Mutational analysis of a nanobody designed against an anti-sigma factor antagonist

The target was an anti-sigma factor antagonist from Streptosporangiales.

Target sequence: MIPAFDVQRWNNGPCVIVRAAGELDMAVAPRLRAEVDRALETPGHPCLVMDLTEVPFCDSVGLGILVGALTRIRDTHGRLILVVGPGMITHLLTITNLNRHFETCGSLREALDAAA

Starting nanobody, numbered sequentially along the chain: QVQLVETGGGLVQAGGSLRLSCAASGRTISDYYMAWFRQAPGTEREFVALITDDGSTEYADSVKGRFVISRDNDKNMAYLQMNSLKSEDTAIYYCGAGLFYLKDGIPLDFAVAYWGQGTQVTVSS

Predicted starting complex, target first:
């Protein structure tokens, strides 16, 4: 039995926060992509914070969503901050050599402080 | 932002050919990979072809040898030449662009940053 996947989106100052919890796979990827798309379409919030600390599993589907968001943020001269802990996502970013393209923080508080 | 507009779709008889075009605006596409996807009714959108910024290409097995992707960075265009068309090629064809793609190709559509609105290709027997 796989735990339910949850995704939330809200604003905080210059940022739109997208927080996901649960395993990120093909079945739930459209839900996360939709919330990321909505966040990127929100005017007046140049910073996207993706809080993935409660995502224990992620594969190439999840990496795809991250790089798609990164492309759109770079094209608008915005900022993307990933909130990740030690674990699968950090490992995947490292072995794919994508870690050098992403700004990361260990907690949502750190990310919001960095964006202030 | 990049806007993509597909043209060239239409009705064609089996065995025929069509050339799809993808016009980009907003930014030059020279640094982007360009890709084509398609979606038939009742199916998931599937990868068709990709061309990298340096000109390397990949194709879905179902279209290898029949379709050719190309690009013209000076005109900010990508193209899909479709030959020996079959009824199973009937679909809405979407152009996509991105900076990062994952090598195994699946699921590449989540890495695509910008999409066009699609153009219908209908292959009749």
């Amino acid at each position: 039995m796989i735990p339910a996947f949850d995704v939330q989106r809200w604003n905080n100052g210059p940022c739109v926060i997208v927080r996901a919890a649960g395993e990120l796979d093909m079945a739930v990827a459209p839900r996360l992509r939709a919330e990321v798309d909505r966040a990127l379409e929100t005017p007046g919030h140049p910073c996207l914070v993706m809080d993935l600390t409660e995502v224990p599993f992620c594969d190439s589907v999840g990496l795809g969503i991250l790089v798609g968001a990164l492309t759109r943020i770079r094209d608008t001269h915005g900022r993307l901050i990933l909130v990740v802990g030690p674990g699968m996502i950090t490992h995947l970013l490292t072995i794919t050599n994508l870690n050098r393209h992403f700004e990361t923080c260990g907690s949502l508080r750190e990310a919001l402080d960095a964006a202030a | 932002q990049v806007q993509l507009v597909e043209t060239g779709g239409g009705l064609v008889q089996a065995g025929g050919s069509l050339r799809l075009s993808c016009a980009a605006s907003g930014r030059t596409i020279s640094d982007y990979y360009m890709a084509w996807f398609r979606q038939a009714p009742g199916t998931e959108r599937e990868f068709v072809a990709l061309i990298t910024d340096d000109g390397s290409t990949e194709y879905a097995d179902s279209v290898k040898g029949r379709f050719v992707i190309s690009r013209d960075n000076d005109k900010n265009m990508a193209y899909l030449q479709m030959n020996s068309l079959k009824s199973e090629d009937t679909a809405i064809y979407y152009c996509g662009a991105g900076l990062f793609y994952l090598k195994d190709g699946i699921p590449l559509d989540f890495a695509v940053a910008y999409w066009g609105q699609g153009t219908q290709v209908t292959v009749s027997s």

No affinity measurements underlie this account, in which structures and outcomes alike are predictions.

1. The first mutant carried tyrosine in place of Phe100, in the nanobody's CDR3 loop. The starting design, which served as the initial baseline, had no reliable bound model, so the phenylalanine's contacts were unknown. The mutation was predicted to be neutral and was not kept. Tyr100 lay against target Val67, Leu70 and His101, where the added hydroxyl apparently offered no advantage.

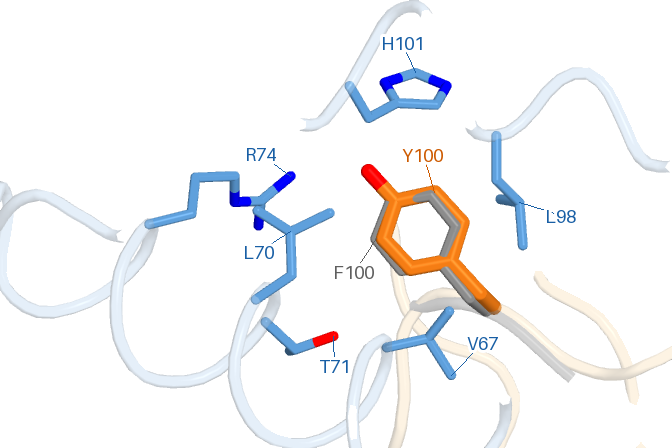
Tyrosine (orange) in place of Phe100 (gray), with target residues including Val67, Leu70 and His101 in blue. Only one of the repeated predictions is pictured each time, with dashes for its possible hydrogen bonds; the text counts only contacts that most of the models share.

2. Arginine was introduced in place of Tyr114, a CDR3 residue whose partners were likewise undefined. The predicted effect was deleterious, and tyrosine stayed. This mutant could not be placed reliably either, so no contacts explained the result.

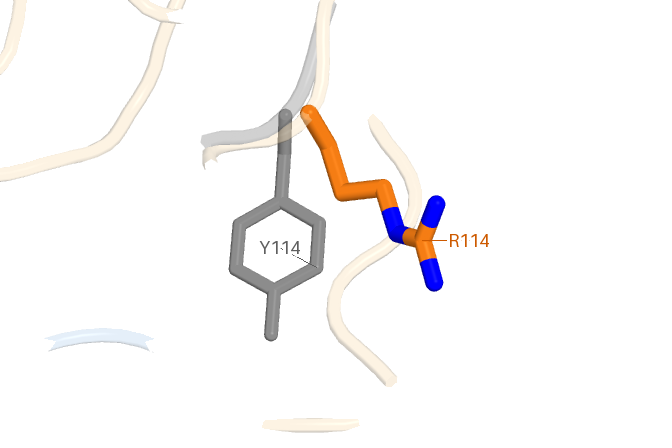
Arginine in place of Tyr114, with the old binder overlaid on the new pose and no target residue near enough to draw.

3. Valine in place of Ala111 enlarged a small CDR3 side chain with no assignable contacts. It was predicted to be deleterious and was discarded. The binding mode remained uncertain, leaving the cause unresolved.

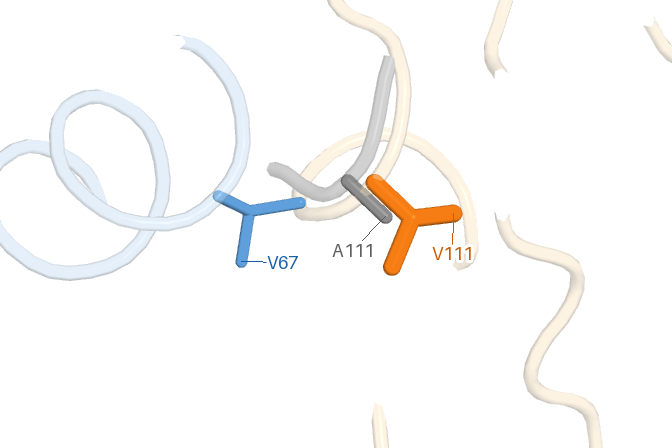
Valine in place of Ala111 near target Val67, with the old binder overlaid on the new pose.

4. The next mutant had phenylalanine in place of Pro107, also in CDR3 and without known partners. It was predicted to be beneficial and became the baseline. The complex could now be modelled with confidence, with Phe107 resting on Ser60, Leu63, Gly64 and Val67 of a target helix. Glycine leaves a hollow on a helix surface, and a broad nonpolar ring probably suited this one and its aliphatic rim.

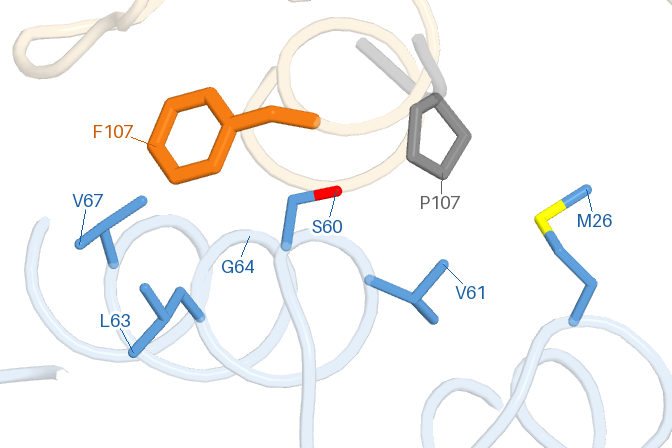
Phenylalanine in place of Pro107, with target Ser60, Leu63, Gly64 and Val67.

5. Asparagine in place of Asp109 removed a charge from a CDR3 residue that only grazed target Arg33. The prediction was neutral, leaving the baseline unchanged. Asn109 made no consistent contact, suggesting that any attraction between the aspartate and the arginine had mattered little.

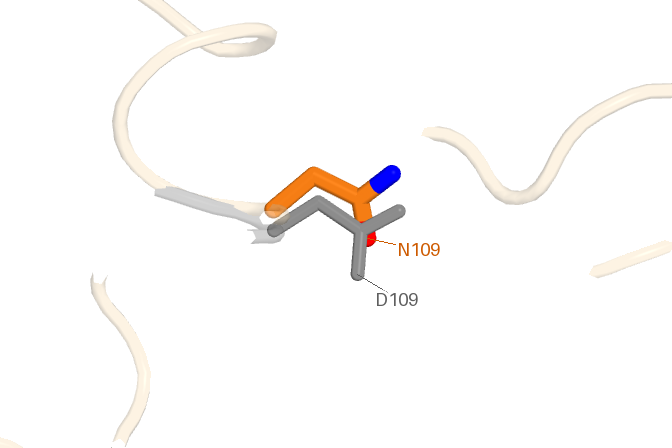
Asparagine in place of Asp109, with no target residue near enough to draw.

6. Arginine in place of Tyr114 was tested on the new baseline, where the tyrosine lay against target Arg72 and hydrogen-bonded to Asp75. Predicted to be strongly deleterious, the mutation was dropped. No dependable bound model remained. Although arginine could in principle pair with Asp75, it may have sacrificed the ring's packing while bringing a like charge close to Arg72.

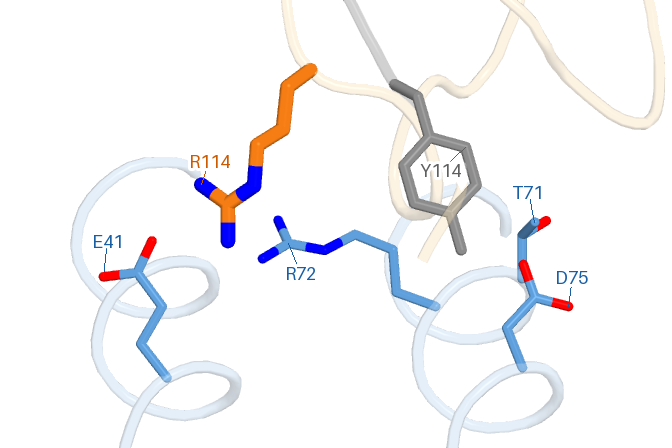
Arginine in place of Tyr114, overlaid on the earlier pose beside target Glu41, Thr71, Arg72 and Asp75.

7. Proline was put in place of Leu99, a CDR3 residue in contact with target Thr71. This was predicted to be strongly deleterious, so leucine remained. The mutant had no well-defined position on the target. Proline restricts the backbone and lacks an amide hydrogen, so it may have distorted the base of the loop.

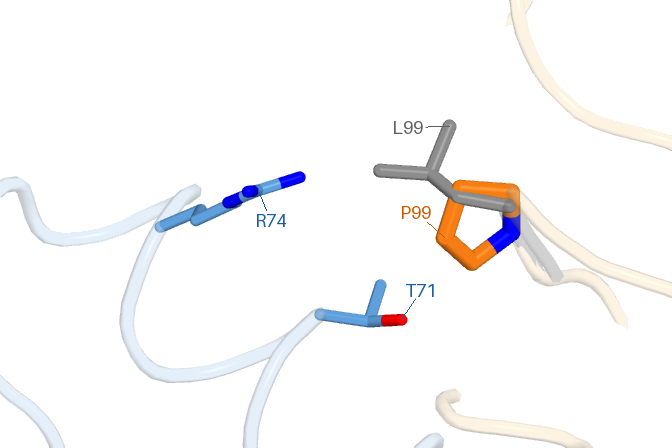
Proline in place of Leu99, with target Thr71 and Arg74.

8. Arginine in place of Leu99 altered the same contact with target Thr71. The mutation was predicted to be beneficial and joined Phe107 in the baseline. Arg99 still touched Thr71 and added a salt bridge to target Asp75. Its aliphatic stem probably stood in for leucine while its charged tip reached the carboxylate one helical turn along.

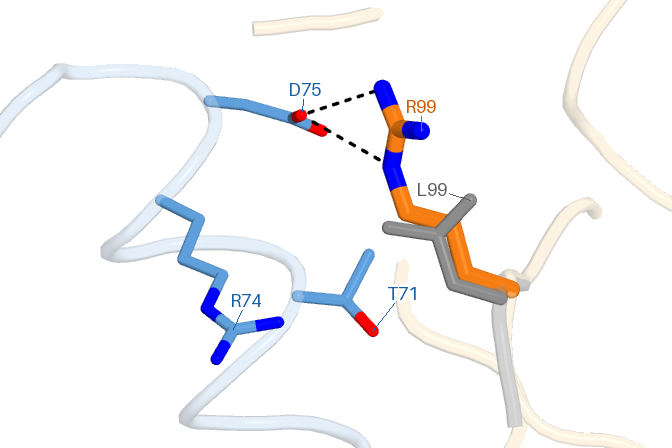
Arginine in place of Leu99, with target Thr71, Arg74 and Asp75.

9. A double mutant combined leucine in place of Arg99 with lysine in place of Phe107. In the baseline, Arg99 engaged target Thr71 and Asp75, while Phe107 touched Ser60. The pair was predicted to be strongly deleterious and was rejected. The complex could no longer be modelled reliably. Because mutant 4 had a defined pose and differed from this one only at position 107, the lysine was implicated, perhaps through bringing charge to a largely nonpolar patch.

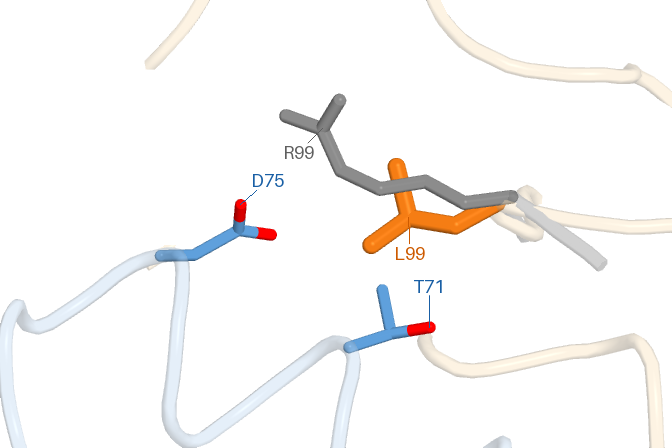
Leucine in place of Arg99, overlaid on the earlier pose beside target Thr71 and Asp75.

10. In CDR1, tyrosine was introduced in place of Arg27, which lay against target Asp75, formed a salt bridge with it and hydrogen-bonded to its backbone. A deleterious effect was predicted, and arginine was retained. Tyr27 made only glancing contact with Asp75, suggesting that a neutral ring could not replace the flexible, positively charged side chain.

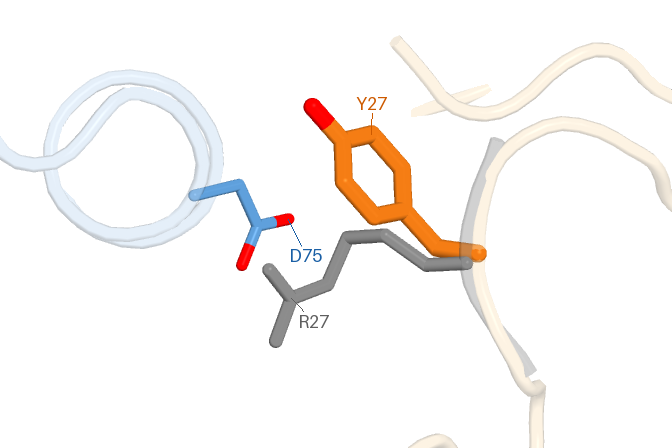
Tyrosine in place of Arg27, with target Asp75.

11. Isoleucine in place of Phe107 exchanged the ring touching target Ser60 for a branched aliphatic group. It was predicted to be deleterious and was not adopted. Ile107 still touched Ser60, so the contacts alone did not explain the decline, although the smaller side chain may have covered the helix less well.

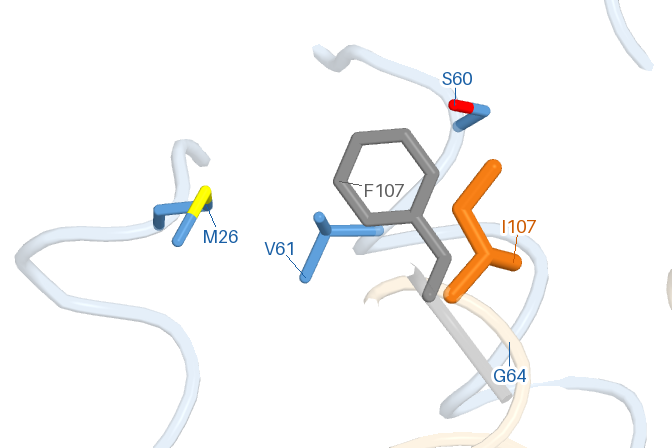
Isoleucine in place of Phe107, with target Met26, Ser60, Val61 and Gly64.

12. Methionine in place of Phe107 put a flexible chain at the same contact with target Ser60. The prediction was again deleterious, and phenylalanine stayed. Met107 preserved that contact, and nanobody Phe110 gained packing against target Arg33. Together with the isoleucine result, this suggested that position 107 depended on aromatic size or shape as well as hydrophobicity.

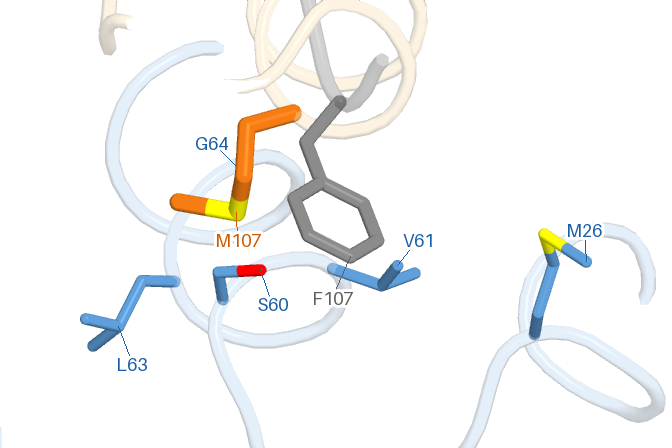
Methionine in place of Phe107, with target Met26, Ser60, Val61, Leu63 and Gly64.

13. Isoleucine was put in place of Ala113, a CDR3 residue that sat against target Thr71 and Arg72. The mutation was predicted to be strongly deleterious and was set aside. No trustworthy bound arrangement emerged. The alanine probably occupied a tight space, where a bulkier group would push the loop off the helix.

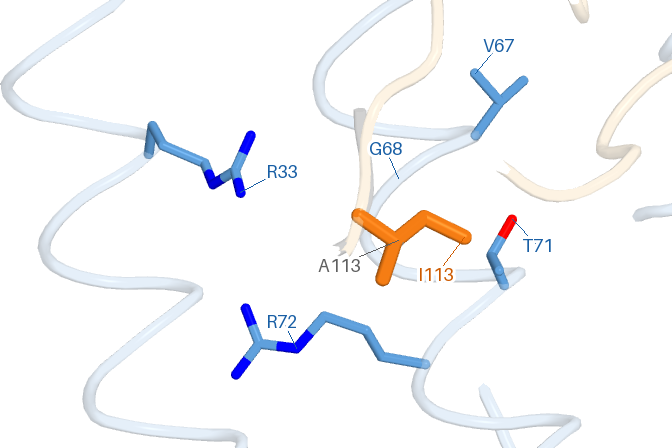
Isoleucine in place of Ala113, overlaid on the earlier pose beside target Gly68, Thr71 and Arg72.

14. Two CDR3 mutations came together: glutamine in place of Asp109 and tryptophan in place of Phe110. Asp109 only brushed target Arg33, whereas Phe110 contacted target Met26, Ala29, Pro30, Val61, Gly64 and Ile65 and made a backbone hydrogen bond to Arg33. The combination was predicted to be beneficial, and both mutations entered the baseline. Gln109 had no persistent partner. Trp110 lost the Met26 contact and the hydrogen bond but packed against Arg33 and kept the other partners, while nanobody Phe107 gained target Leu98. The larger indole may have filled the space between the helices better, although neither mutation was tested alone.

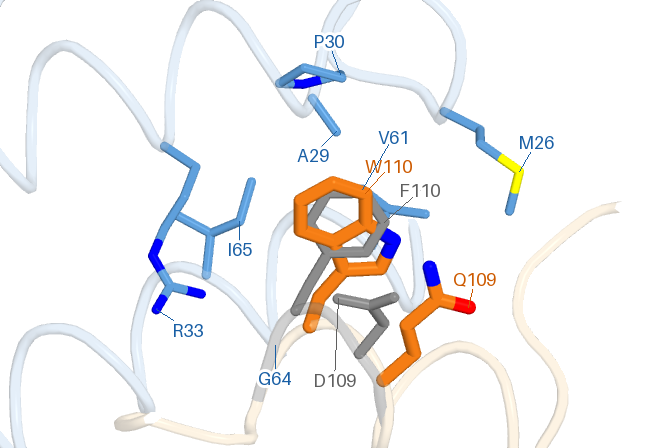
Tryptophan in place of Phe110 and glutamine in place of Asp109, with target Ala29, Pro30, Arg33, Val61, Gly64 and Ile65.

15. Lysine in place of Arg99 conserved the charge of a residue that touched target Thr71 and paired with Asp75. The predicted effect was neutral, so the baseline stood. Lys99 kept the Thr71 contact without the salt bridge, suggesting that a long cationic side chain near Asp75 might suffice.

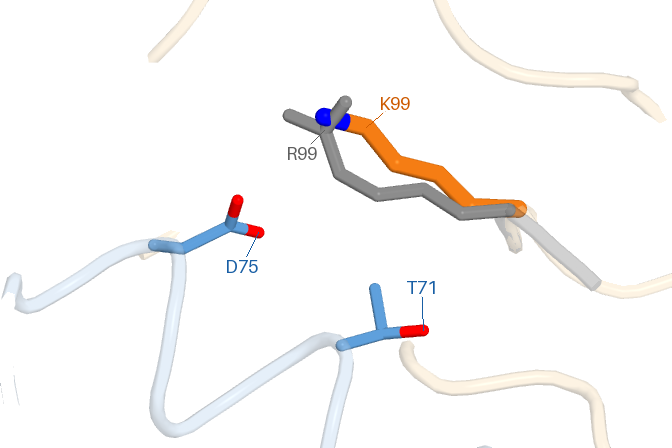
Lysine in place of Arg99, with target Thr71 and Asp75.

16. Lysine was introduced in place of Arg27, which engaged both the side chain and the backbone of target Asp75. This was also predicted to be neutral and was not carried forward. Lys27 remained against Asp75 but formed neither the salt bridge nor the hydrogen bond. Since tyrosine had been unfavorable here, positive charge seemed to matter more than exact bonding geometry.

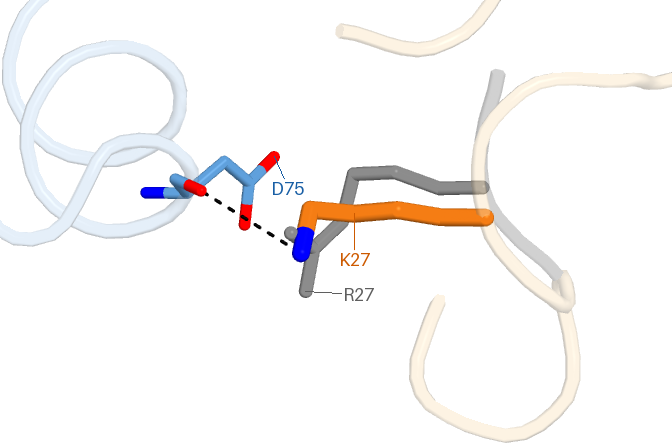
Lysine in place of Arg27, with target Asp75.

The best design was mutant 14, which carried Arg99, Phe107, Gln109 and Trp110. It had a confidently modelled interface and was predicted to be far better than the starting nanobody.

Final sequence: QVQLVETGGGLVQAGGSLRLSCAASGRTISDYYMAWFRQAPGTEREFVALITDDGSTEYADSVKGRFVISRDNDKNMAYLQMNSLKSEDTAIYYCGAGRFYLKDGIFLQWAVAYWGQGTQVTVSS

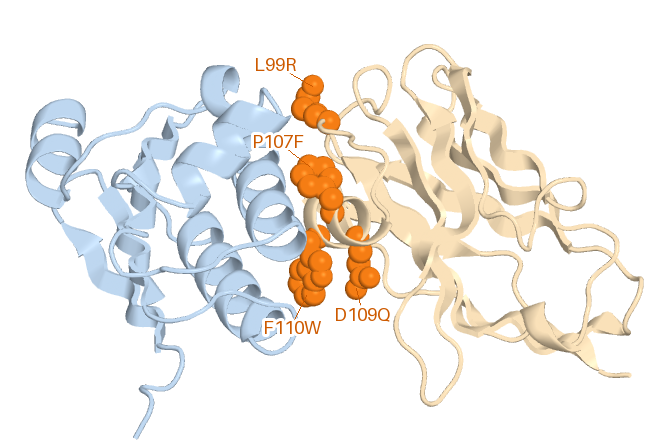
The final complex, with the target in pale blue, the nanobody in pale orange and side chains that differ from the start as orange spheres.

The predictions favored a CDR3 that covered the target's nonpolar helical surface with aromatic rings. In the final model, nanobody Phe107 lay on Leu63, Gly64, Val67 and Leu98, and nanobody Trp110 sat between the helices bearing Arg33 and Ile65. Position 100, facing target Val67, Leu70 and His101, accepted phenylalanine or tyrosine in the starting design, whereas position 109 made little contact.

Around target Asp75, the predictions favored long, positively charged side chains at nanobody positions 27 and 99, with lysine comparable to arginine at either site, alongside hydrogen bonds from nanobody Tyr32 and Tyr114. Alanine was preferred to the branched residues tried at 113 and, on weaker structural evidence, at 111. The other changes predicted to be worth avoiding were proline at 99, tyrosine at 27, arginine at 114, and an aliphatic or positively charged replacement for the ring at 107.